User: The target is probable N-acetyltransferase 14: MEVLAEVHHRDGYPVNWPDRPADWLSSGARLGAWVAEFDGRVAGHVALYAAGEGDVAPTRWPEGPTAVVSRLFVAPWARGHRLGALLIGRADAEARRRGLHPVLDVVATDTAAAALYERLGWRLLATVEQRWGPEQTVTMHCYAAPR

The starting minibinder is: HLTIEDRFDLIFDFLASQDLRAVISVDNDRVRILVFDRDDDGSDSRSALFVLVFPSEDAFERFFRENSGDDPEEQARFLREYLGLQ

Modelled complex:
């Protein structure tokens, strides 16, 4: 029961449209959030969310309902103490308790995070390209927790 | 005629003018457009102010063509109204 802070629900799209050719949805509900403490200080955090329409990784897991792990962070001063694995394990346990399979996205250049997930047995589901500007493309990896 | 890439570029340009930014992806033909505040790094869909999802590239192109034709200024005007922006 360690919660860093509740992120405000997004002020979604409030207008009614007579036709909705595009899906105008808020993100999925937050299922849980946890902090890790080390030496009496907050050293990291993670959150778990229900899958939303904006999430790609859930679309790549065909075997059942998913939850999205997000906002994983371990402070640089606290690295080397397996806090990332601890945080992921807590989110994983909560997802499984709810009957949801954990998935996530990570920017491909975040090799430390990818190495952590792979070391924990997470499987690469897909690699997708995102455009972040007219001439800016970012590669994202989608991972799923082990069965 | 505006290509899908032209329309994406126009979306990026318009949103930048509104102190917003977009992340656009095409995955299994589905087009997702996540719109963030300019100061958001855009790495987490949970922070998006708006999420637009089109079931196909064709659906995306028809939507903008039907509502704004091939005129860049009309696309910007339409998107401003559609998102409820000033």
């Amino acid at each position: 029961m360690e919660v860093l802070a509740e992120v405000h629900h997004r002020d979604g799209y409030p207008v009614n449209w007579p036709d909705r050719p595009a899906d105008w949805l808020s993100s999925g509900a937050r299922l849980g959030a946890w902090v890790a403490e080390f030496d009496g200080r907050v050293a990291g955090h993670v959150a778990l969310y229900a899958a939303g329409e904006g999430d790609v990784a859930p679309t790549r897991w065909p075997e059942g309902p998913t939850a999205v792990v997000s906002r994983l962070f371990v402070a640089p001063w606290a690295r080397g103490h397996r806090l990332g694995a601890l945080l992921i394990g807590r989110a994983d346990a909560e997802a499984r308790r709810r009957g949801l399979h954990p998935v996530l996205d990570v920017v491909a250049t975040d090799t430390a995070a990818a190495a952590l997930y792979e070391r924990l047995g997470w499987r690469l589901l897909a690699t997708v390209e995102q455009r972040w500007g007219p001439e800016q493309t970012v590669t994202m990896h989608c991972y799923a927790a082990p069965r | 005629h505006l290509t899908i890439e032209d329309r994406f570029d126009l979306i990026f340009d318009f949103l930048a003018s509104q102190d917003l930014r977009a992340v656009i992806s095409v995955d299994n033909d589905r087009v997702r457009i996540l719109v963030f505040d300019r100061d958001d790094d855009g790495s987490d869909s949970r922070s998006a102010l708006f999420v637009l999802v089109f079931p196909s590239e064709d659906a995306f192109e028809r939507f903008f063509r039907e509502n704004s034709g091939d005129d860049p200024e009309e696309q910007a005007r339409f998107l401003r109204e559609y998102l409820g922006l000033q």

Advisor: All structures and binding effects here are computed, not measured.

User: The first candidate changes D to Y at position 44. This binder loop aspartate hydrogen-bonds to target S70 and forms a salt bridge with R71. Which way does binding move?

Advisor: Downward: predicted binding deteriorates, and the complex has no reliable arrangement. Tyrosine probably suits this polar spot poorly, being bulky and uncharged.

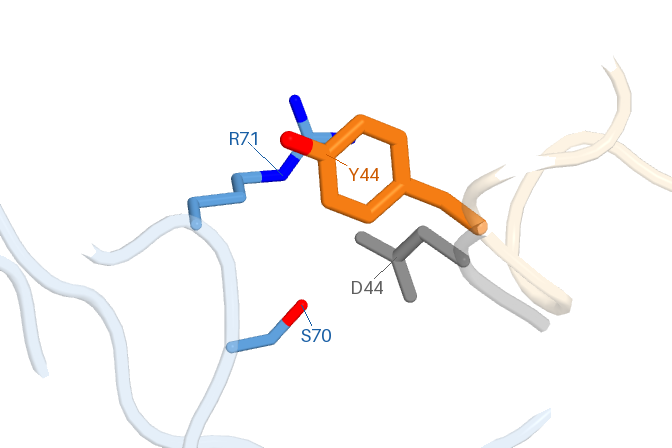
D to Y at position 44 beside target S70 and R71, with the old side chain gray, the new one orange and target residues blue. Here and below, any dashes link polar atoms that lie close in one sampled model; the discussion ignores those that don't recur across predictions.

User: Loop residue S45 hydrogen-bonds to target D55. True or false: S to P at position 45 would outperform the starting design.

Advisor: True, it is predicted to, and it becomes the working design. The binder shifts, P45 rests against target G54, and binder F8 loses its packing with target R131. Proline may stiffen the loop in a useful shape.

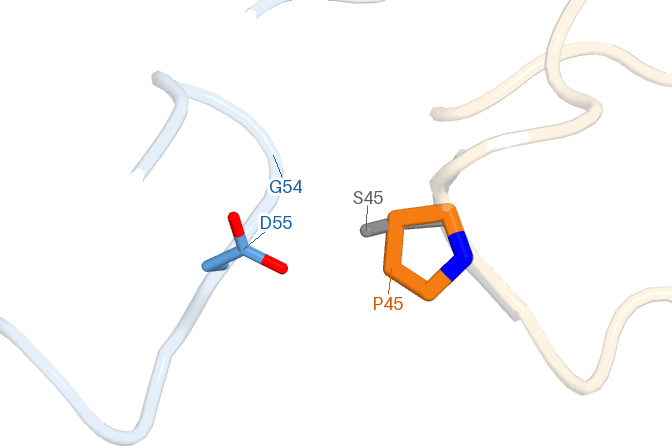
S to P at position 45, with target G54 and D55.

User: D27, in the first strand, touches target V56 and V128 and pairs with R60. Would D to A at position 27 tighten or loosen the grip?

Advisor: Neither, by prediction, so D27 stays. Alanine keeps only V128, and binder V53 leaves target E53. The salt bridge appears dispensable.

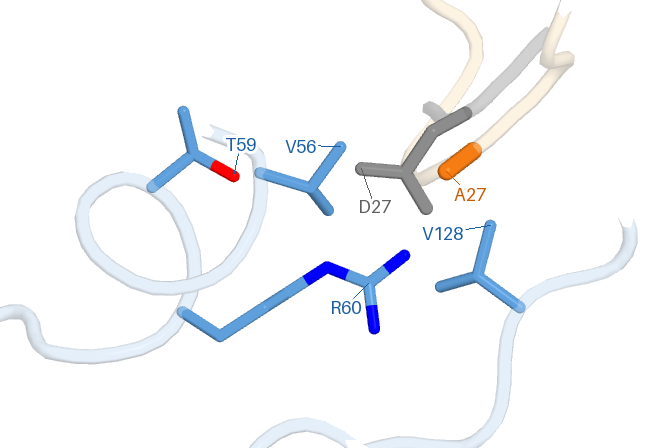
D to A at position 27, with target V56, R60 and V128.

User: L34, in the second strand, grazes target G54. With L to F at position 34, would binding get stronger?

Advisor: No, it is expected to weaken sharply, with no dependable placement. The larger ring may not fit, though so faint a contact explains little.

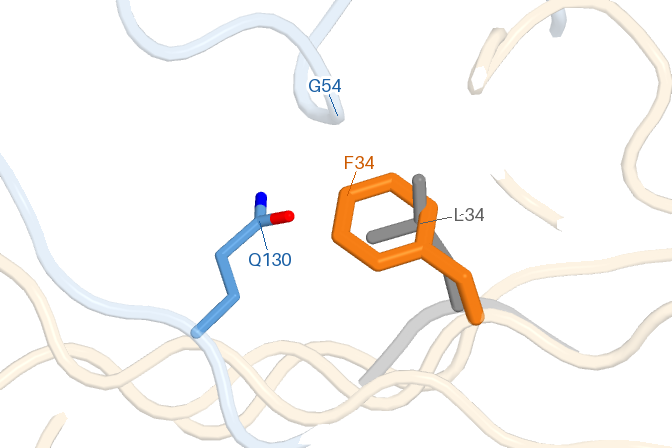
L to F at position 34, with target G54 and Q130.

User: F12, in the first helix, lies against target R131, W132, G133 and P134. Your call on F to H at position 12: keep, cut or indifferent?

Advisor: Cut; predicted binding worsens greatly and the docking becomes uncertain. The smaller, more polar ring probably covers this stretch poorly.

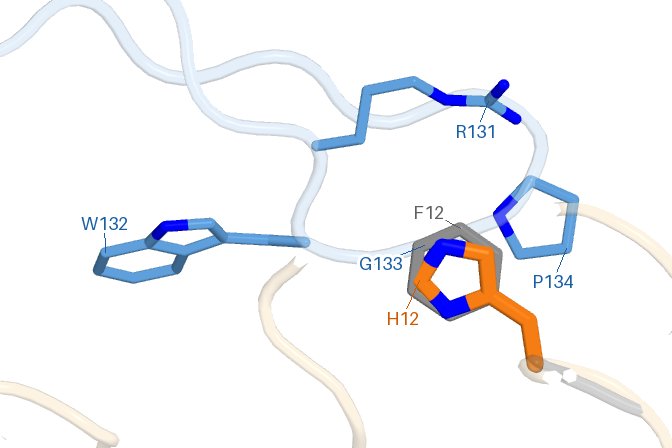
F to H at position 12, overlaid on the earlier pose, with target R131 to P134.

User: Next are F to E at position 50 and E to Q at position 66. F50, in the third strand, touches target W24; helical E66 has no lasting contact. Which direction?

Advisor: No directional change is predicted, so neither is adopted. Neither new residue holds onto the target, while a shift brings binder S43 against target W132. The W24 contact seems expendable.

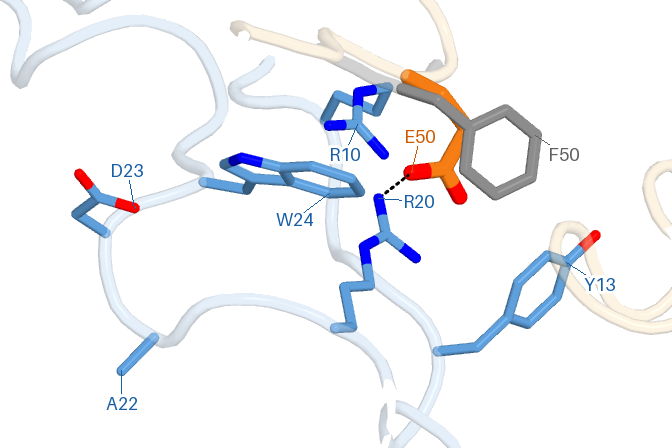
F to E at position 50, with target residues including Y13 and W24.

User: F54, in the third strand, touches target Y13. True or false: F to L at position 54 would beat the working design.

Advisor: False, the two tie computationally, and F54 stays. Leucine loses Y13, but the binder shifts so that its F8 meets target R131 and its S43 meets W132, perhaps compensating.

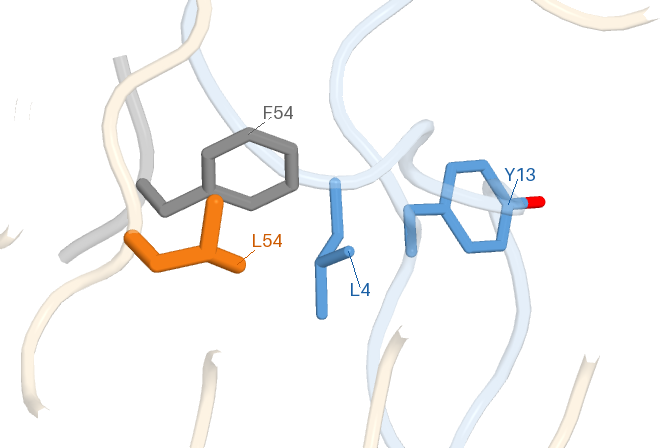
F to L at position 54, with target L4 and Y13.

User: Take F to L at position 12 with S to E at position 25. F12 covers target R131 to P134, and strand residue S25 touches Q130. Tighter or looser?

Advisor: Much looser in the prediction, with no trustworthy binding position. Losing the flat aromatic ring is a plausible cause, but the added charge could also contribute.

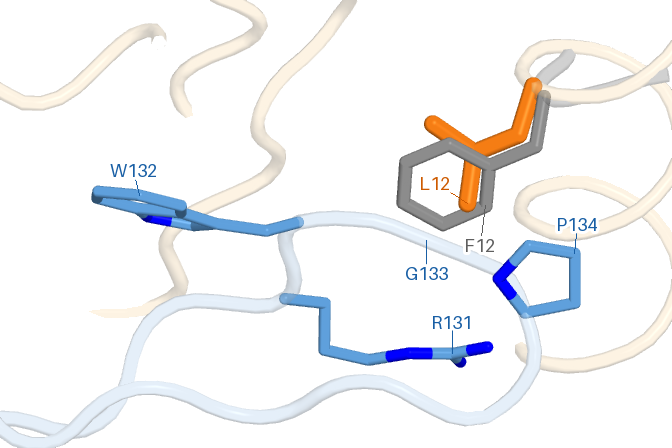
F to L at position 12, overlaid on the earlier pose, with target R131 to P134.

User: D27 pairs with target R60, while loop residue R46 touches Y49 and pairs with D55. Would D to E at position 27 plus R to K at position 46 strengthen binding?

Advisor: No, modelled binding weakens severely, and no arrangement is convincing. Both charges survive, so shape probably matters: glutamate is longer, and lysine lacks arginine's flat, hydrogen-bonding tip. Either could be responsible.

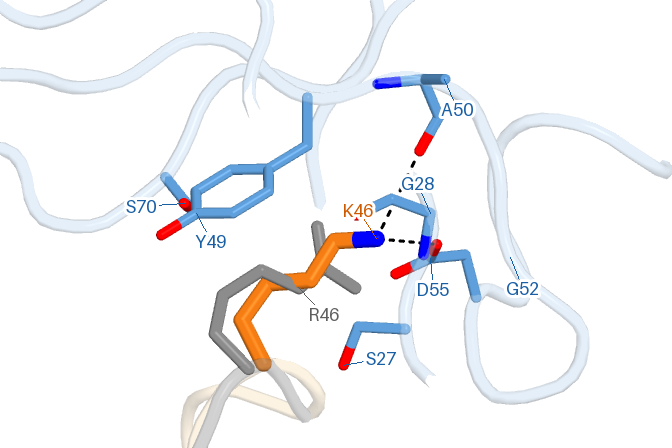
R to K at position 46, with target residues including Y49 and D55.

User: Helical F8 brushes target R131. Strand residue R32 hydrogen-bonds to the target's E53 backbone and touches G54 and V56. Your call on F to L at position 8 with R to Y at position 32?

Advisor: Cut; predicted binding falls steeply and the placement is unreliable. Tyrosine may fail to reproduce arginine's backbone bond, though the changes are not separated.

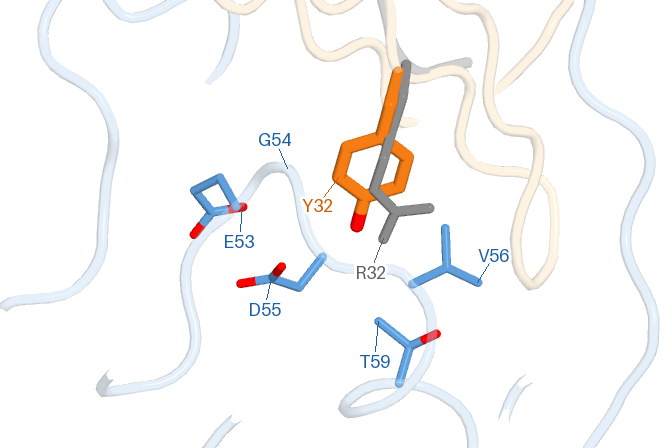
R to Y at position 32, overlaid on the earlier pose, with target E53 to V56.

User: Now R to E at position 32 with V to H at position 53. R32 bonds to target E53's backbone, and binder V53, in the third strand, touches that same glutamate. Which direction?

Advisor: Far downward in the prediction, without a settled pose. A negative charge near target E53 and D55 is plausibly repelled, but histidine may share the blame.

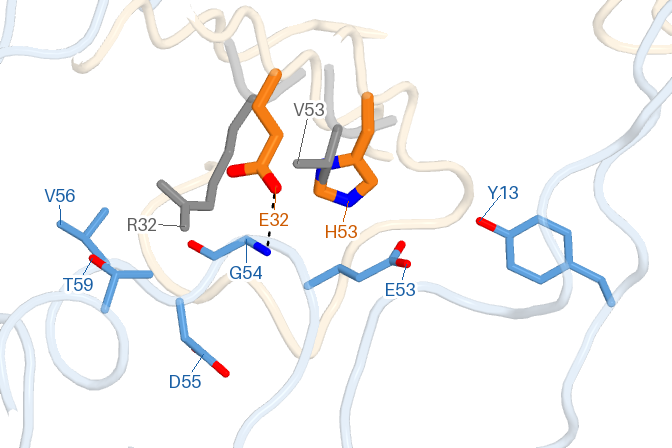
R to E at position 32 and V to H at position 53, with target E53 to V56.

User: In the binder's loop, S43 skims target W132 and S47 skims R71. True or false: S to F at position 43 with S to D at position 47 would outperform the working design.

Advisor: True, by a wide predicted margin, and both join the working design. F43 nestles against target V107, W132 and M140, while D47 forms a salt bridge with R71. The binder shifts, its D44 gives up R71, and its R30 pairs with target E53. Hydrophobic burial and charge pairing may both help.

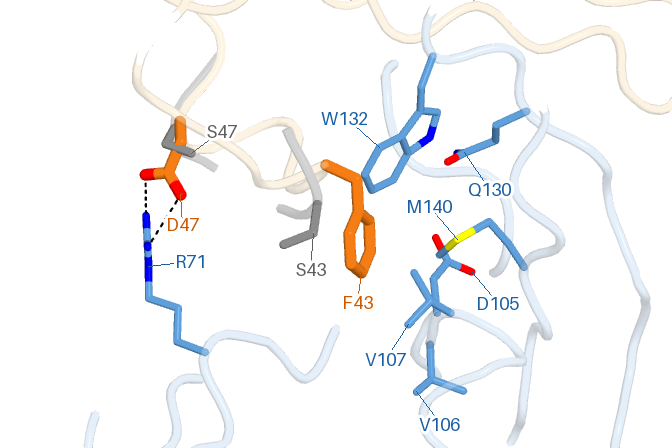
S to F at position 43 and S to D at position 47, with target R71, V107, W132 and M140.

User: S25 touches target Q130, and Y82, in the third helix, grazes P21. Would S to I at position 25 with Y to R at position 82 tighten or loosen the grip?

Advisor: Likely neither, so both are dropped. In a shifted pose, I25 adds target V56, R82 brushes W17, and binder F8 regains R131. The extra contacts bring no predicted gain.

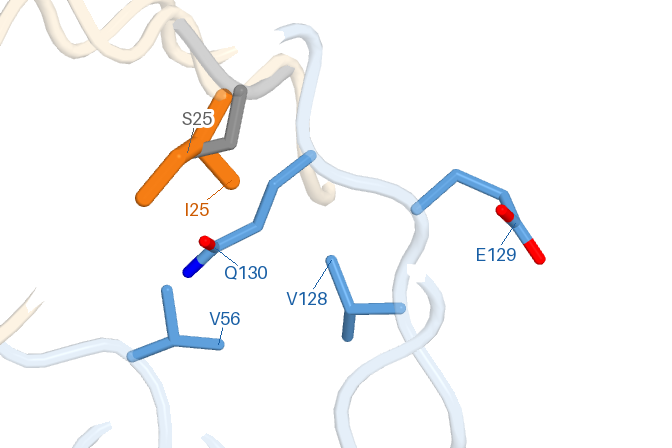
S to I at position 25, with target V56, V128 and Q130.

User: F12 covers target R131 to P134, and F43 touches V107, W132 and M140. With F to S at position 12 and F to V at position 43, would binding get stronger?

Advisor: No, it is predicted to weaken drastically, leaving the docking in doubt. Both smaller residues probably leave the area around target W132 uncovered, though their separate effects are unknown.

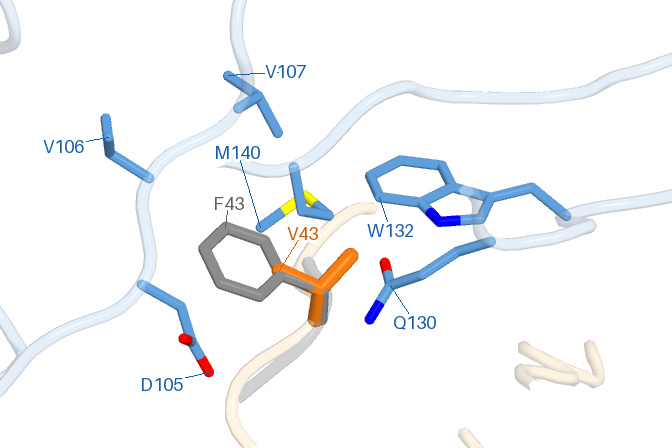
F to V at position 43, overlaid on the earlier pose, with target V107, W132 and M140.

User: Helical F14 has no persistent target contact, and loop residue N28 just reaches target R60. Your call on F to V at position 14 with N to Q at position 28?

Advisor: Keep; predicted binding improves, and both enter the working design. The binder shifts and Q28 settles against R60, perhaps through its longer reach. V14 makes no steady contact, but an indirect contribution remains possible.

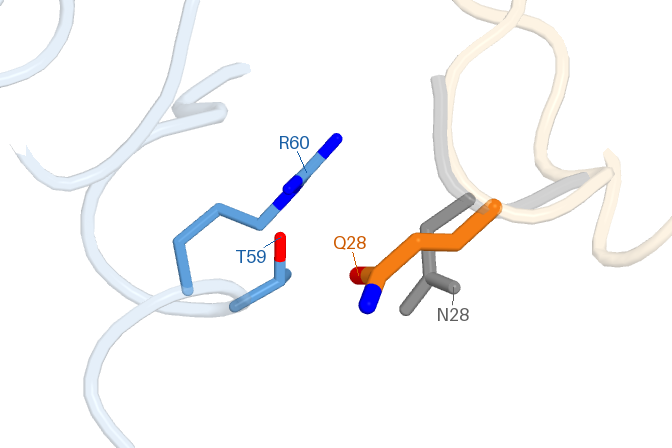
N to Q at position 28, with target T59 and R60.

User: Helical E5 forms a salt bridge with target R131, and F50 now has no stable contact. Which direction for E to N at position 5 with F to N at position 50?

Advisor: Predicted binding stays about level, so neither is kept. The pose shifts, N5 only grazes R131, and N50 makes no lasting contact. Binder D9, which also pairs with R131, may suffice.

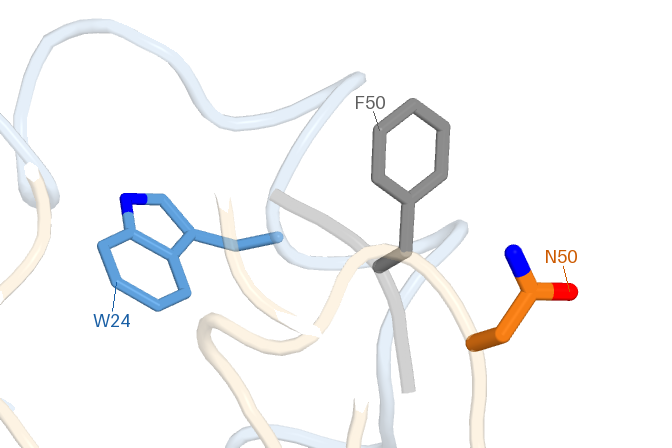
F to N at position 50, with target W24.

User: Which design is best overall?

Advisor: The one carrying V14, Q28, F43, P45 and D47. It is predicted to bind far better than the start, with a confidently modelled interface: HLTIEDRFDLIFDVLASQDLRAVISVDQDRVRILVFDRDDDGFDPRDALFVLVFPSEDAFERFFRENSGDDPEEQARFLREYLGLQ

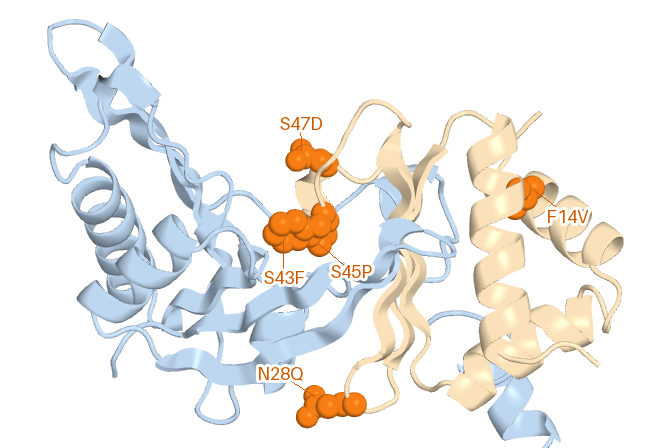
The final complex, with the target pale blue, the binder pale orange and changed side chains as orange spheres.

User: What does this target want from a binder?

Advisor: The predictions favor aromatic rings around target W132: binder F12 along R131 to P134, and F43 against D105 to V107 and M140. Nearby, binder I24 bonds backbone to backbone with target R131.

They also favor matched charges: binder R30, R32 and R46 around target E53 to D55, with D47 at R71 and D9 at R131. Binder D44 supplies a hydrogen bond to target S70, P45 fits against G54, and Q28 against R60.

Binder positions 5, 50 and 54 look tolerant, and 27 accepts alanine. The predictions argue against bulky aromatics at 34 or 44 and against replacing F12. Replacing R32, F43 or R46 also looks risky, though that evidence comes only from paired changes.